The target is a VanZ-like domain-containing protein from Treponema.

Target sequence: MISEKFVTYSMRCMSIGIAVAIFLLSAQSKLPIPPSISFPGLDKLLHACAFSGLAFALSFWFSADAWSAKPLKYAMFVCCIAACYGVSDEIHQIFVPGRDASIYDWFADCTGAVLAVTFRVGLMKFRSR

Starting minibinder sequence: PHEMQLEIEKKIPISMVEILVKILEYVVDYNKEHGPGPNFPPLEKLLEIMKEFQKIVNKELPQ

Modelled complex:
Amino acid sequence: MISEKFVTYSMRCMSIGIAVAIFLLSAQSKLPIPPSISFPGLDKLLHACAFSGLAFALSFWFSADAWSAKPLKYAMFVCCIAACYGVSDEIHQIFVPGRDASIYDWFADCTGAVLAVTFRVGLMKFRSR
Amino acid sequence: PHEMQLEIEKKIPISMVEILVKILEYVVDYNKEHGPGPNFPPLEKLLEIMKEFQKIVNKELPQ
Repeated sequence: MISEKFVTYSMRCMSIGIAVAIFLLSAQSKLPIPPSISFPGLDKLLHACAFSGLAFALSFWFSADAWSAKPLKYAMFVCCIAACYGVSDEIHQIFVPGRDASIYDWFADCTGAVLAVTFRVGLMKFRSR
Repeated sequence: PHEMQLEIEKKIPISMVEILVKILEYVVDYNKEHGPGPNFPPLEKLLEIMKEFQKIVNKELPQ
């Protein structure tokens, strides 16, 4: 059978892939946004979605037992890691021509991370029966 | 319902890899036509790596 361990390892690899993707996409001065989906606040939504994916994948670096025993502790760990990565991403953007660093982008990053760990905790409670 | 929950959990890595690959493909294709501007990140290499990863995930988590 397909094992829960393979899902875990795949998500750990995804955390690395997403982190690298965030870095490389932030390094690009021009990002194409199709006009058909452009709206005010899209950049904040993109930050929240990207960091939700990152934080959710990062959560698989801590065991199911750890999440079950101390869910708030590991939620804070994952959110802290994602928040620090968001700060580094904003600092990086200072050096990218055509990109602006913004504390509001970082707030969106943190919001995305919080949503992801909340979902992770919900999944663990559902499965712990 | 319980088995639907388990099937959803198997689909999460498949869906996340697919979404990331599609985003990277769109940006790489755009860069080929218009250029990425002053900076030139190696997105094509990341796309190649993620496509190989997608093959592994799809093979090990069959639908």

All structures and binding outcomes here are computed predictions, not measurements.

Round 1 combines E9W, V27L and N39L. If these replacements go ahead, the starting design is predicted to remain the better binder by far. In the binder's first helix, Glu9 forms a salt bridge with target Arg127 and Val27 rests against target Leu25 and Pro32, while loop residue Asn39 hydrogen-bonds to the backbone of target Ala27. The new side chains cannot reproduce those polar links, but the variant has no reliable placement, so the cause is unclear.

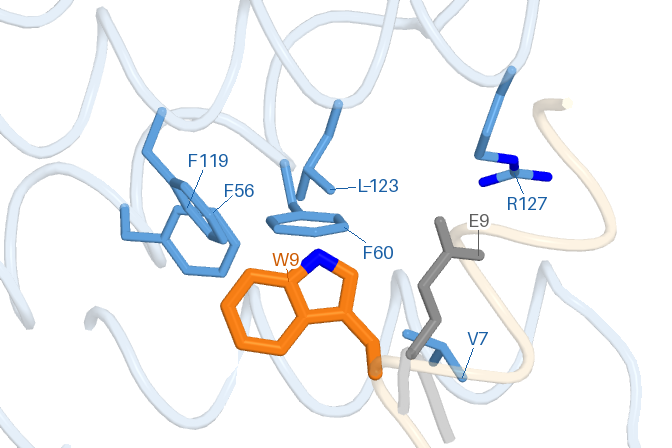
E9W, overlaid on the earlier pose, with the old side chain gray, the new one orange and nearby target residues, including Phe60 and Arg127, blue. Each close-up shows one of several predicted models, with close polar atoms joined by dashes; only those that persist from model to model count as bonds in the text.

Round 2 swaps in L20P and L43V, and the binder ends up much weaker in the prediction. Originally, Leu20 grazes target Met14, Gly17, Ile18 and Ala21, and Leu43, in the second helix, meets target Leu24 and Leu25. The variant finds no convincing pose. Proline may disrupt the first helix, although the shorter valine could also contribute.

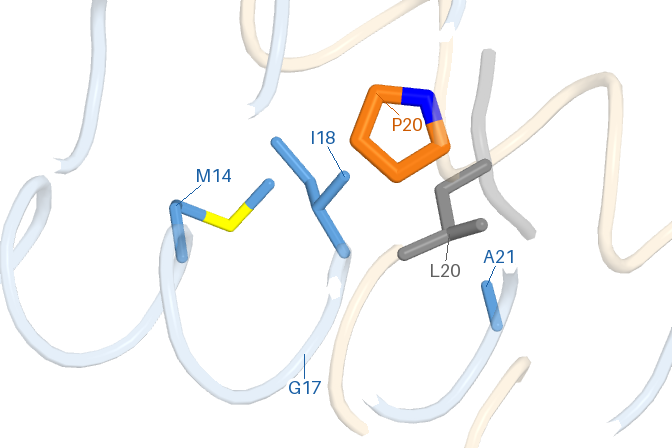
L20P beside target Met14, Gly17, Ile18 and Ala21.

In round 3, what P38A, F53T and E60R produce is far weaker predicted binding. The binder's loop residue Pro38 had touched target Ser29, while in the second helix Phe53 covered target Ser10, Cys13 and Met14 and Glu60 lay against target Phe6. Losing the large ring at 53 is a plausible cost, but the variant's position is too uncertain to tell.

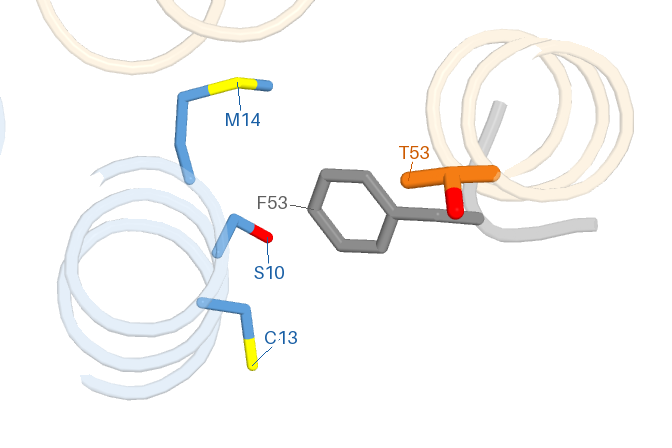
F53T facing target Ser10, Cys13 and Met14.

Round 4's variant, P1S with V17A, is predicted to be affinity-enhancing and becomes the working design. Binder Pro1 had no steady partner, whereas Ser1 reaches target Phe126. Ala17 only brushes target Met14, which Val17 pressed against, and binder Met50 now meets that methionine. Binder Val57 also gains target Phe6, and the Glu9 salt bridge disappears. The new packing may outweigh that loss, though neither replacement is tested alone.

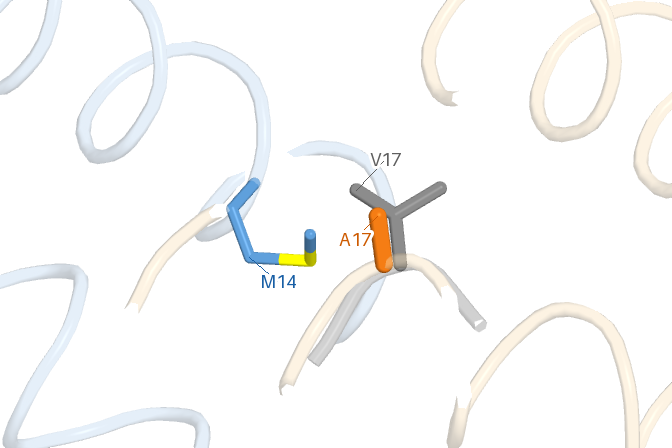
V17A next to target Met14.

If we introduce P13V in round 5, we see much tighter predicted binding, and the replacement is carried forward. Pro13 touched target Val7 and Met11, whereas Val13 sits against target Ser10 and Met11. Earlier in the same helix, binder His2 gains target Arg127, and binder Leu6 gains target Ser3 and Val7. Valine restores the backbone hydrogen-bond donor that proline lacks, which may let the helix settle better along the target.

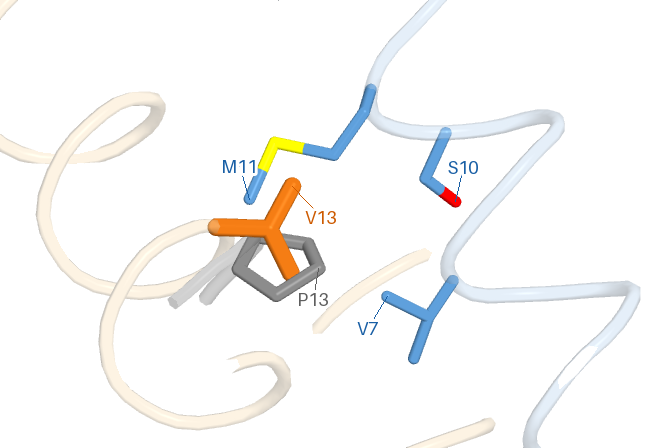
P13V among target Val7, Ser10 and Met11.

In round 6, the Y30M variant's computed affinity is on par with the working design, which is kept. Late in the first helix, methionine leans on target Pro32 as tyrosine did, suggesting that the ring is dispensable. Binder Tyr26 gains a hydrogen bond to that proline's backbone, while binder Leu43 loses target Leu25.

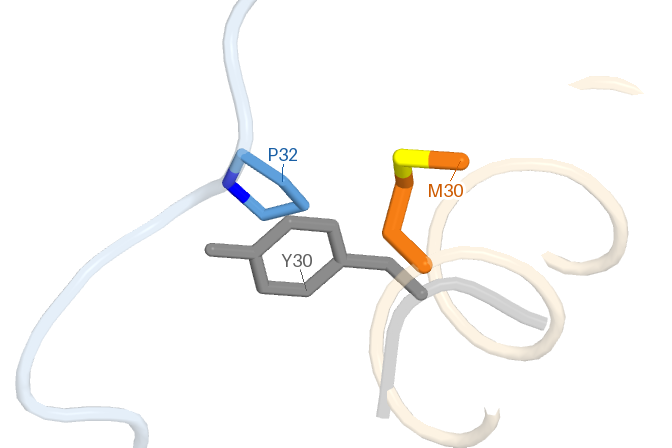
Y30M beside target Pro32.

Round 7 brings E9Q, K10I and E60V. If they go ahead, the working design is expected to stay the better binder. Gln9 keeps target Phe60 and adds Val7, Ile10 engages target Ile2, Phe6 and Val7 where lysine made only glancing contact, and Val60 stays on target Phe6. However, binder Ser1 loses its backbone hydrogen bond with target Phe126, and binder His2 loses contacts with target Glu4 and Arg127. The added hydrophobic packing apparently does not make up for a loosened N-terminus.

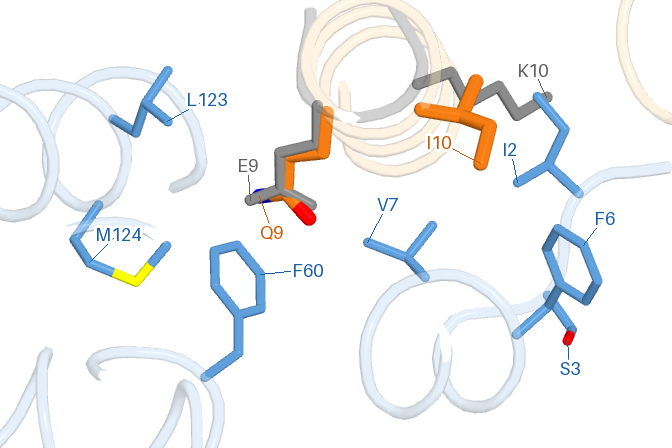
E9Q and K10I near target Ile2, Phe6, Val7 and Phe60.

Swap in L20K and E60M for round 8, and the modelled binder ends up far weaker. Leu20, by now nestled against target Met14 and Ile18, gives way to a lysine that meets Gly17 instead. Met60 retains target Phe6, but binder Leu6 and Ile8 lose target Val7 and Phe126, respectively. A charge on this nonpolar patch is the likely problem, although the replacements are not separated.

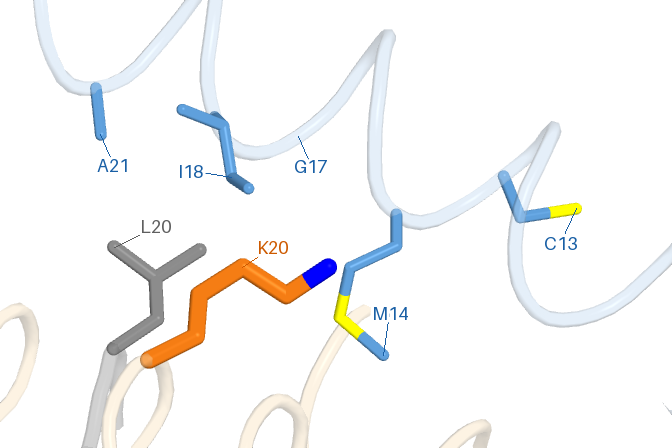
L20K facing target Met14, Gly17 and Ile18.

What A17I, Y30W and E60N produce in round 9 is essentially unaltered predicted binding, and they are not kept. Ile17 restores close contact with target Met14, while Trp30 and Asn60 keep their predecessors' partners, target Pro32 and Phe6. Extra bulk at 17 and 30 seems to add little.

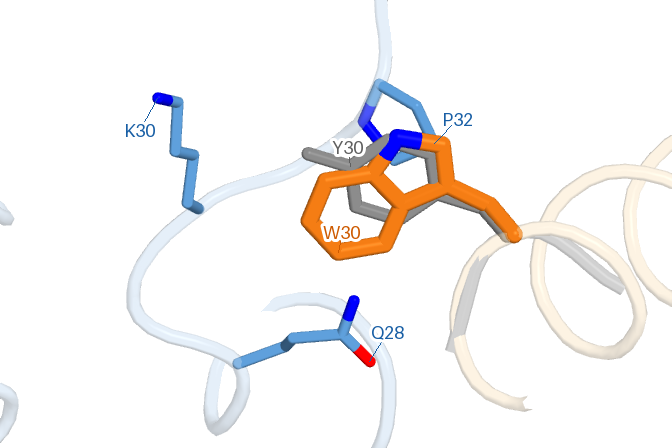
Y30W near target Gln28, Lys30 and Pro32.

Round 10's variant, with Q5E, Y30D and N39Y, is modelled as affinity-enhancing and becomes the working design. Glu5 keeps glutamine's contacts with target Leu123 and Arg127 and adds Met124, and its negative charge may suit the arginine, although no salt bridge appears. Asp30 stays on target Pro32. In the loop, Tyr39 spans target Leu24 and Ala27, where asparagine reached only the alanine. Binder His2 gains a backbone hydrogen bond with target Arg127, while binder Leu43 loses target Leu25. No single replacement can take the credit.

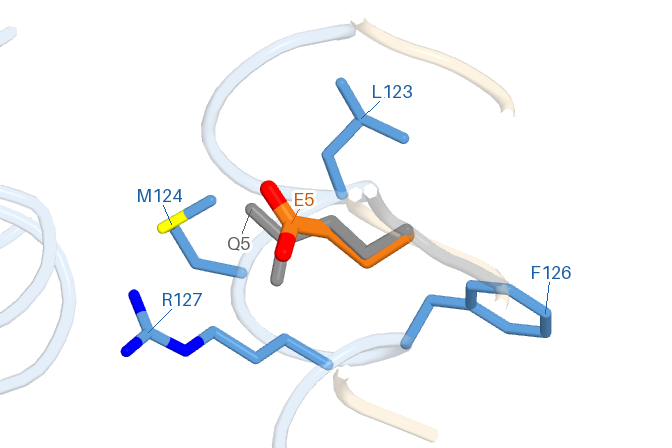
Q5E among target Leu123, Met124, Phe126 and Arg127.

If we introduce S1L and E60I in round 11, the prediction is much looser binding. Ser1 made backbone hydrogen bonds with target Phe126 and Arg129, but Leu1 merely skims Phe126. Binder His2, Glu5 and Ile8 also lose contacts with that end of the target. Ile60 still meets target Phe6, so the disturbed N-terminus is the likelier cause.

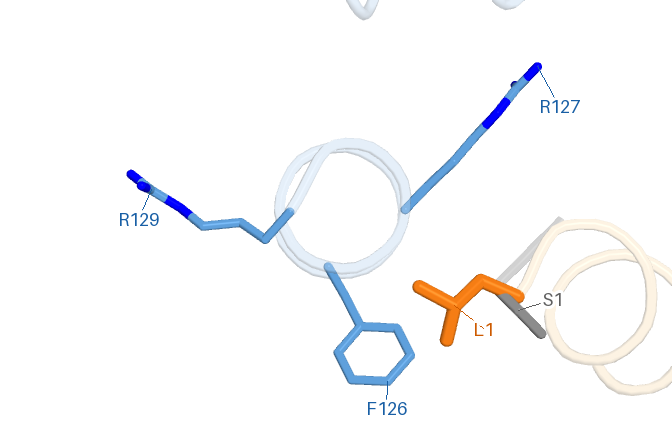
S1L near target Phe126, Arg127 and Arg129.

In silico, the affinity of round 12's Y39W variant is level with the working design, so tyrosine stays. Tryptophan keeps target Leu24 and Ala27 and extends to Phe23. Tyrosine may already cover the useful part of this surface.

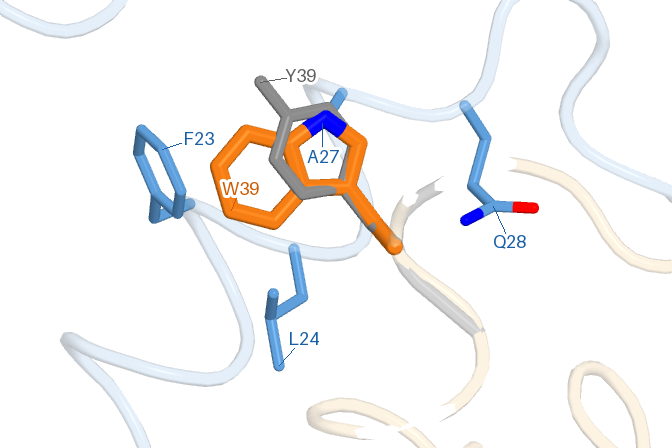
Y39W against target Phe23, Leu24, Ala27 and Gln28.

If round 13's S15A, P42E and K45A go ahead, the working design is predicted to be matched, and it stays unchanged. Binder positions 15 and 45 have no lasting target contact before or after, and Glu42 touches target Leu24 as proline did. Binder Asn31 loses its hydrogen bond to target Gln28, perhaps offset by a new one from the backbone of binder Pro38.

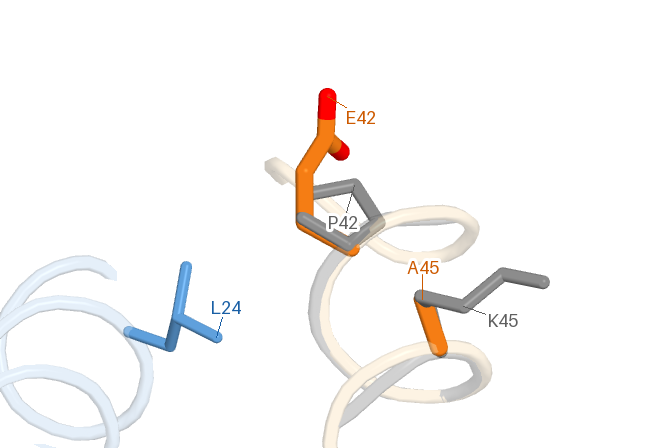
P42E and K45A with target Leu24.

Round 14 swaps in M4L, and the variant is expected to bind much like the working design, which keeps methionine. Both side chains lie against target Phe126, consistent with a conservative hydrophobic exchange.

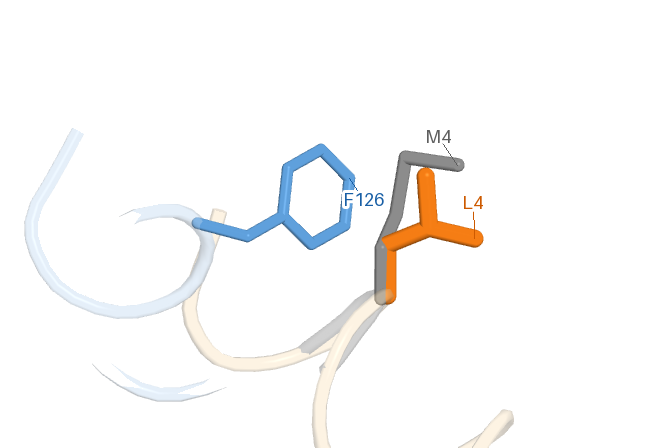
M4L beside target Phe126.

In round 15, what L46Y and F53Y produce is weaker predicted binding. Tyr46 keeps leucine's contacts with target Val20, Ala21 and Leu24 and hydrogen-bonds to the backbone of Gly17. Tyr53 bonds to the backbone of target Ser10, but of phenylalanine's packing partners it retains only Met14. Binder Leu20 and Met50 lose target Met14, and binder Val57 loses target Phe6. The larger, more polar side chains may hold the surrounding hydrophobic surfaces apart.

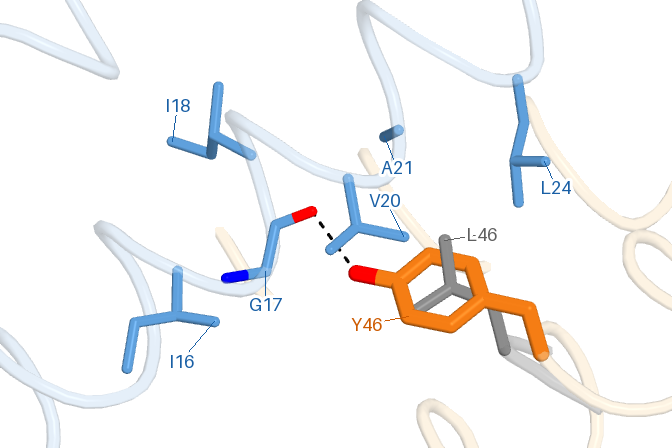
L46Y facing target Gly17, Val20, Ala21 and Leu24.

Round 16's variant, with E5N, L20H and D30A, is predicted to be strongly affinity-lowering. His20 touches target Gly17, Ile18 and Ala21 but gives up Met14. Asn5 bonds to the backbone of target Leu123 and loses Met124, while Ala30 stays on target Pro32. Binder Ser1 and His2 lose their backbone bonds with target Phe126 and Arg127. Polarity at 20 and a loosened N-terminus could both matter, despite a new salt bridge from binder Glu9 to target Arg120.

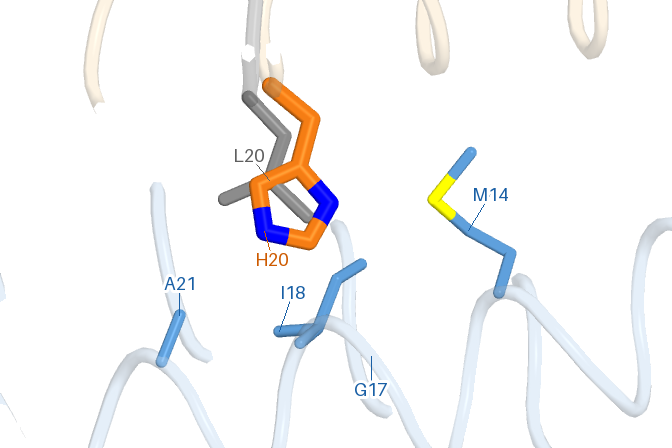
L20H among target Met14, Gly17, Ile18 and Ala21.

If we introduce M4R in round 17, predicted binding holds steady, and the working design is retained. Arginine lies against target Phe126 as methionine and leucine did, so its aliphatic stem probably supplies enough contact.

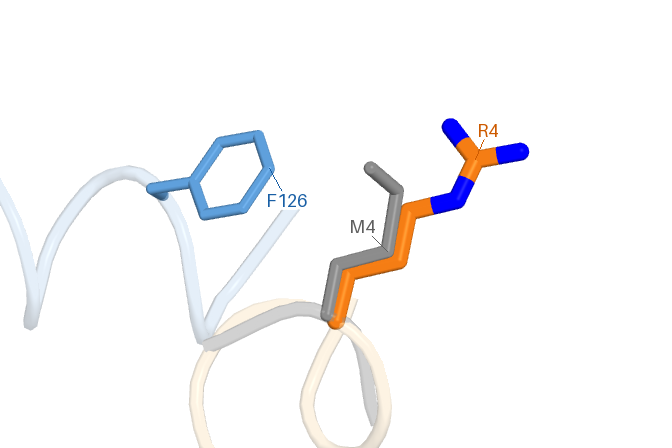
M4R beside target Phe126.

In round 18, with H2E, I8M and L61Y, computed affinity declines relative to the working design. His2 hydrogen-bonded to target Glu4 and Arg127, and Glu2 trades those bonds for a salt bridge with the arginine. Met8 keeps target Leu123 and Phe126, and Tyr61 keeps target Phe6 and Val7, though binder Val57 loses that phenylalanine. The lost hydrogen bonds, or repulsion from target Glu4, may explain the decline, but H2E is not tested alone.

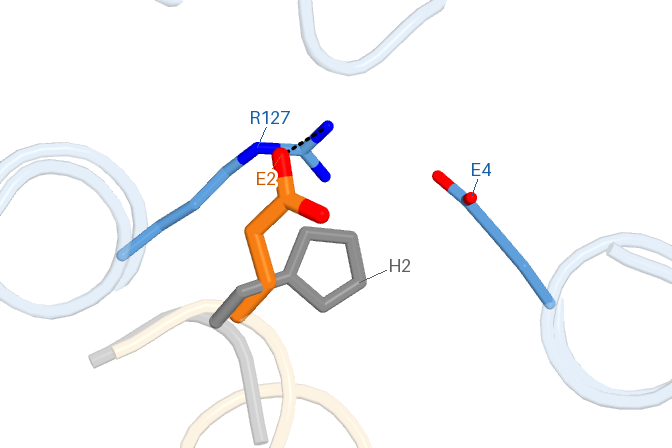
H2E with target Glu4 and Arg127.

The best design overall comes from round 10. It carries P1S, Q5E, P13V, V17A, Y30D and N39Y and is predicted to bind far better than the start.

Final sequence: SHEMELEIEKKIVISMAEILVKILEYVVDDNKEHGPGPYFPPLEKLLEIMKEFQKIVNKELPQ

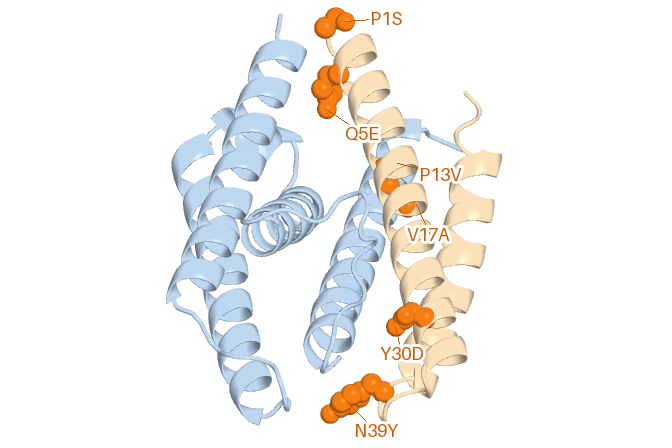
The final complex, with the target pale blue, the binder pale orange and the side chains that differ from the start as orange spheres.

The predictions favor a binder that lays nonpolar side chains along the target helix from Phe6 to Leu25. Binder Ile12, Val13, Met16, Leu20, Leu46, Met50 and Phe53 form the middle of that surface, with an aromatic residue at 39 covering target Leu24 and Ala27. Valine in place of proline at 13 is the clearest single gain. The predictions also favor a polar N-terminus, with Ser1 and His2 hydrogen-bonding to the target's Phe126 to Arg129 segment and Glu5 alongside. Binder positions 4 and 30 accept varied side chains, and every residue modelled in contact at 60 stays on target Phe6, though hydrophobic ones appear only in variants that fare worse. The changes to avoid, all inferred from combined replacements, are proline or polar residues at 20, tyrosines at 46 and 53 together, loss of the ring at 53, and anything that sacrifices the N-terminal hydrogen bonds.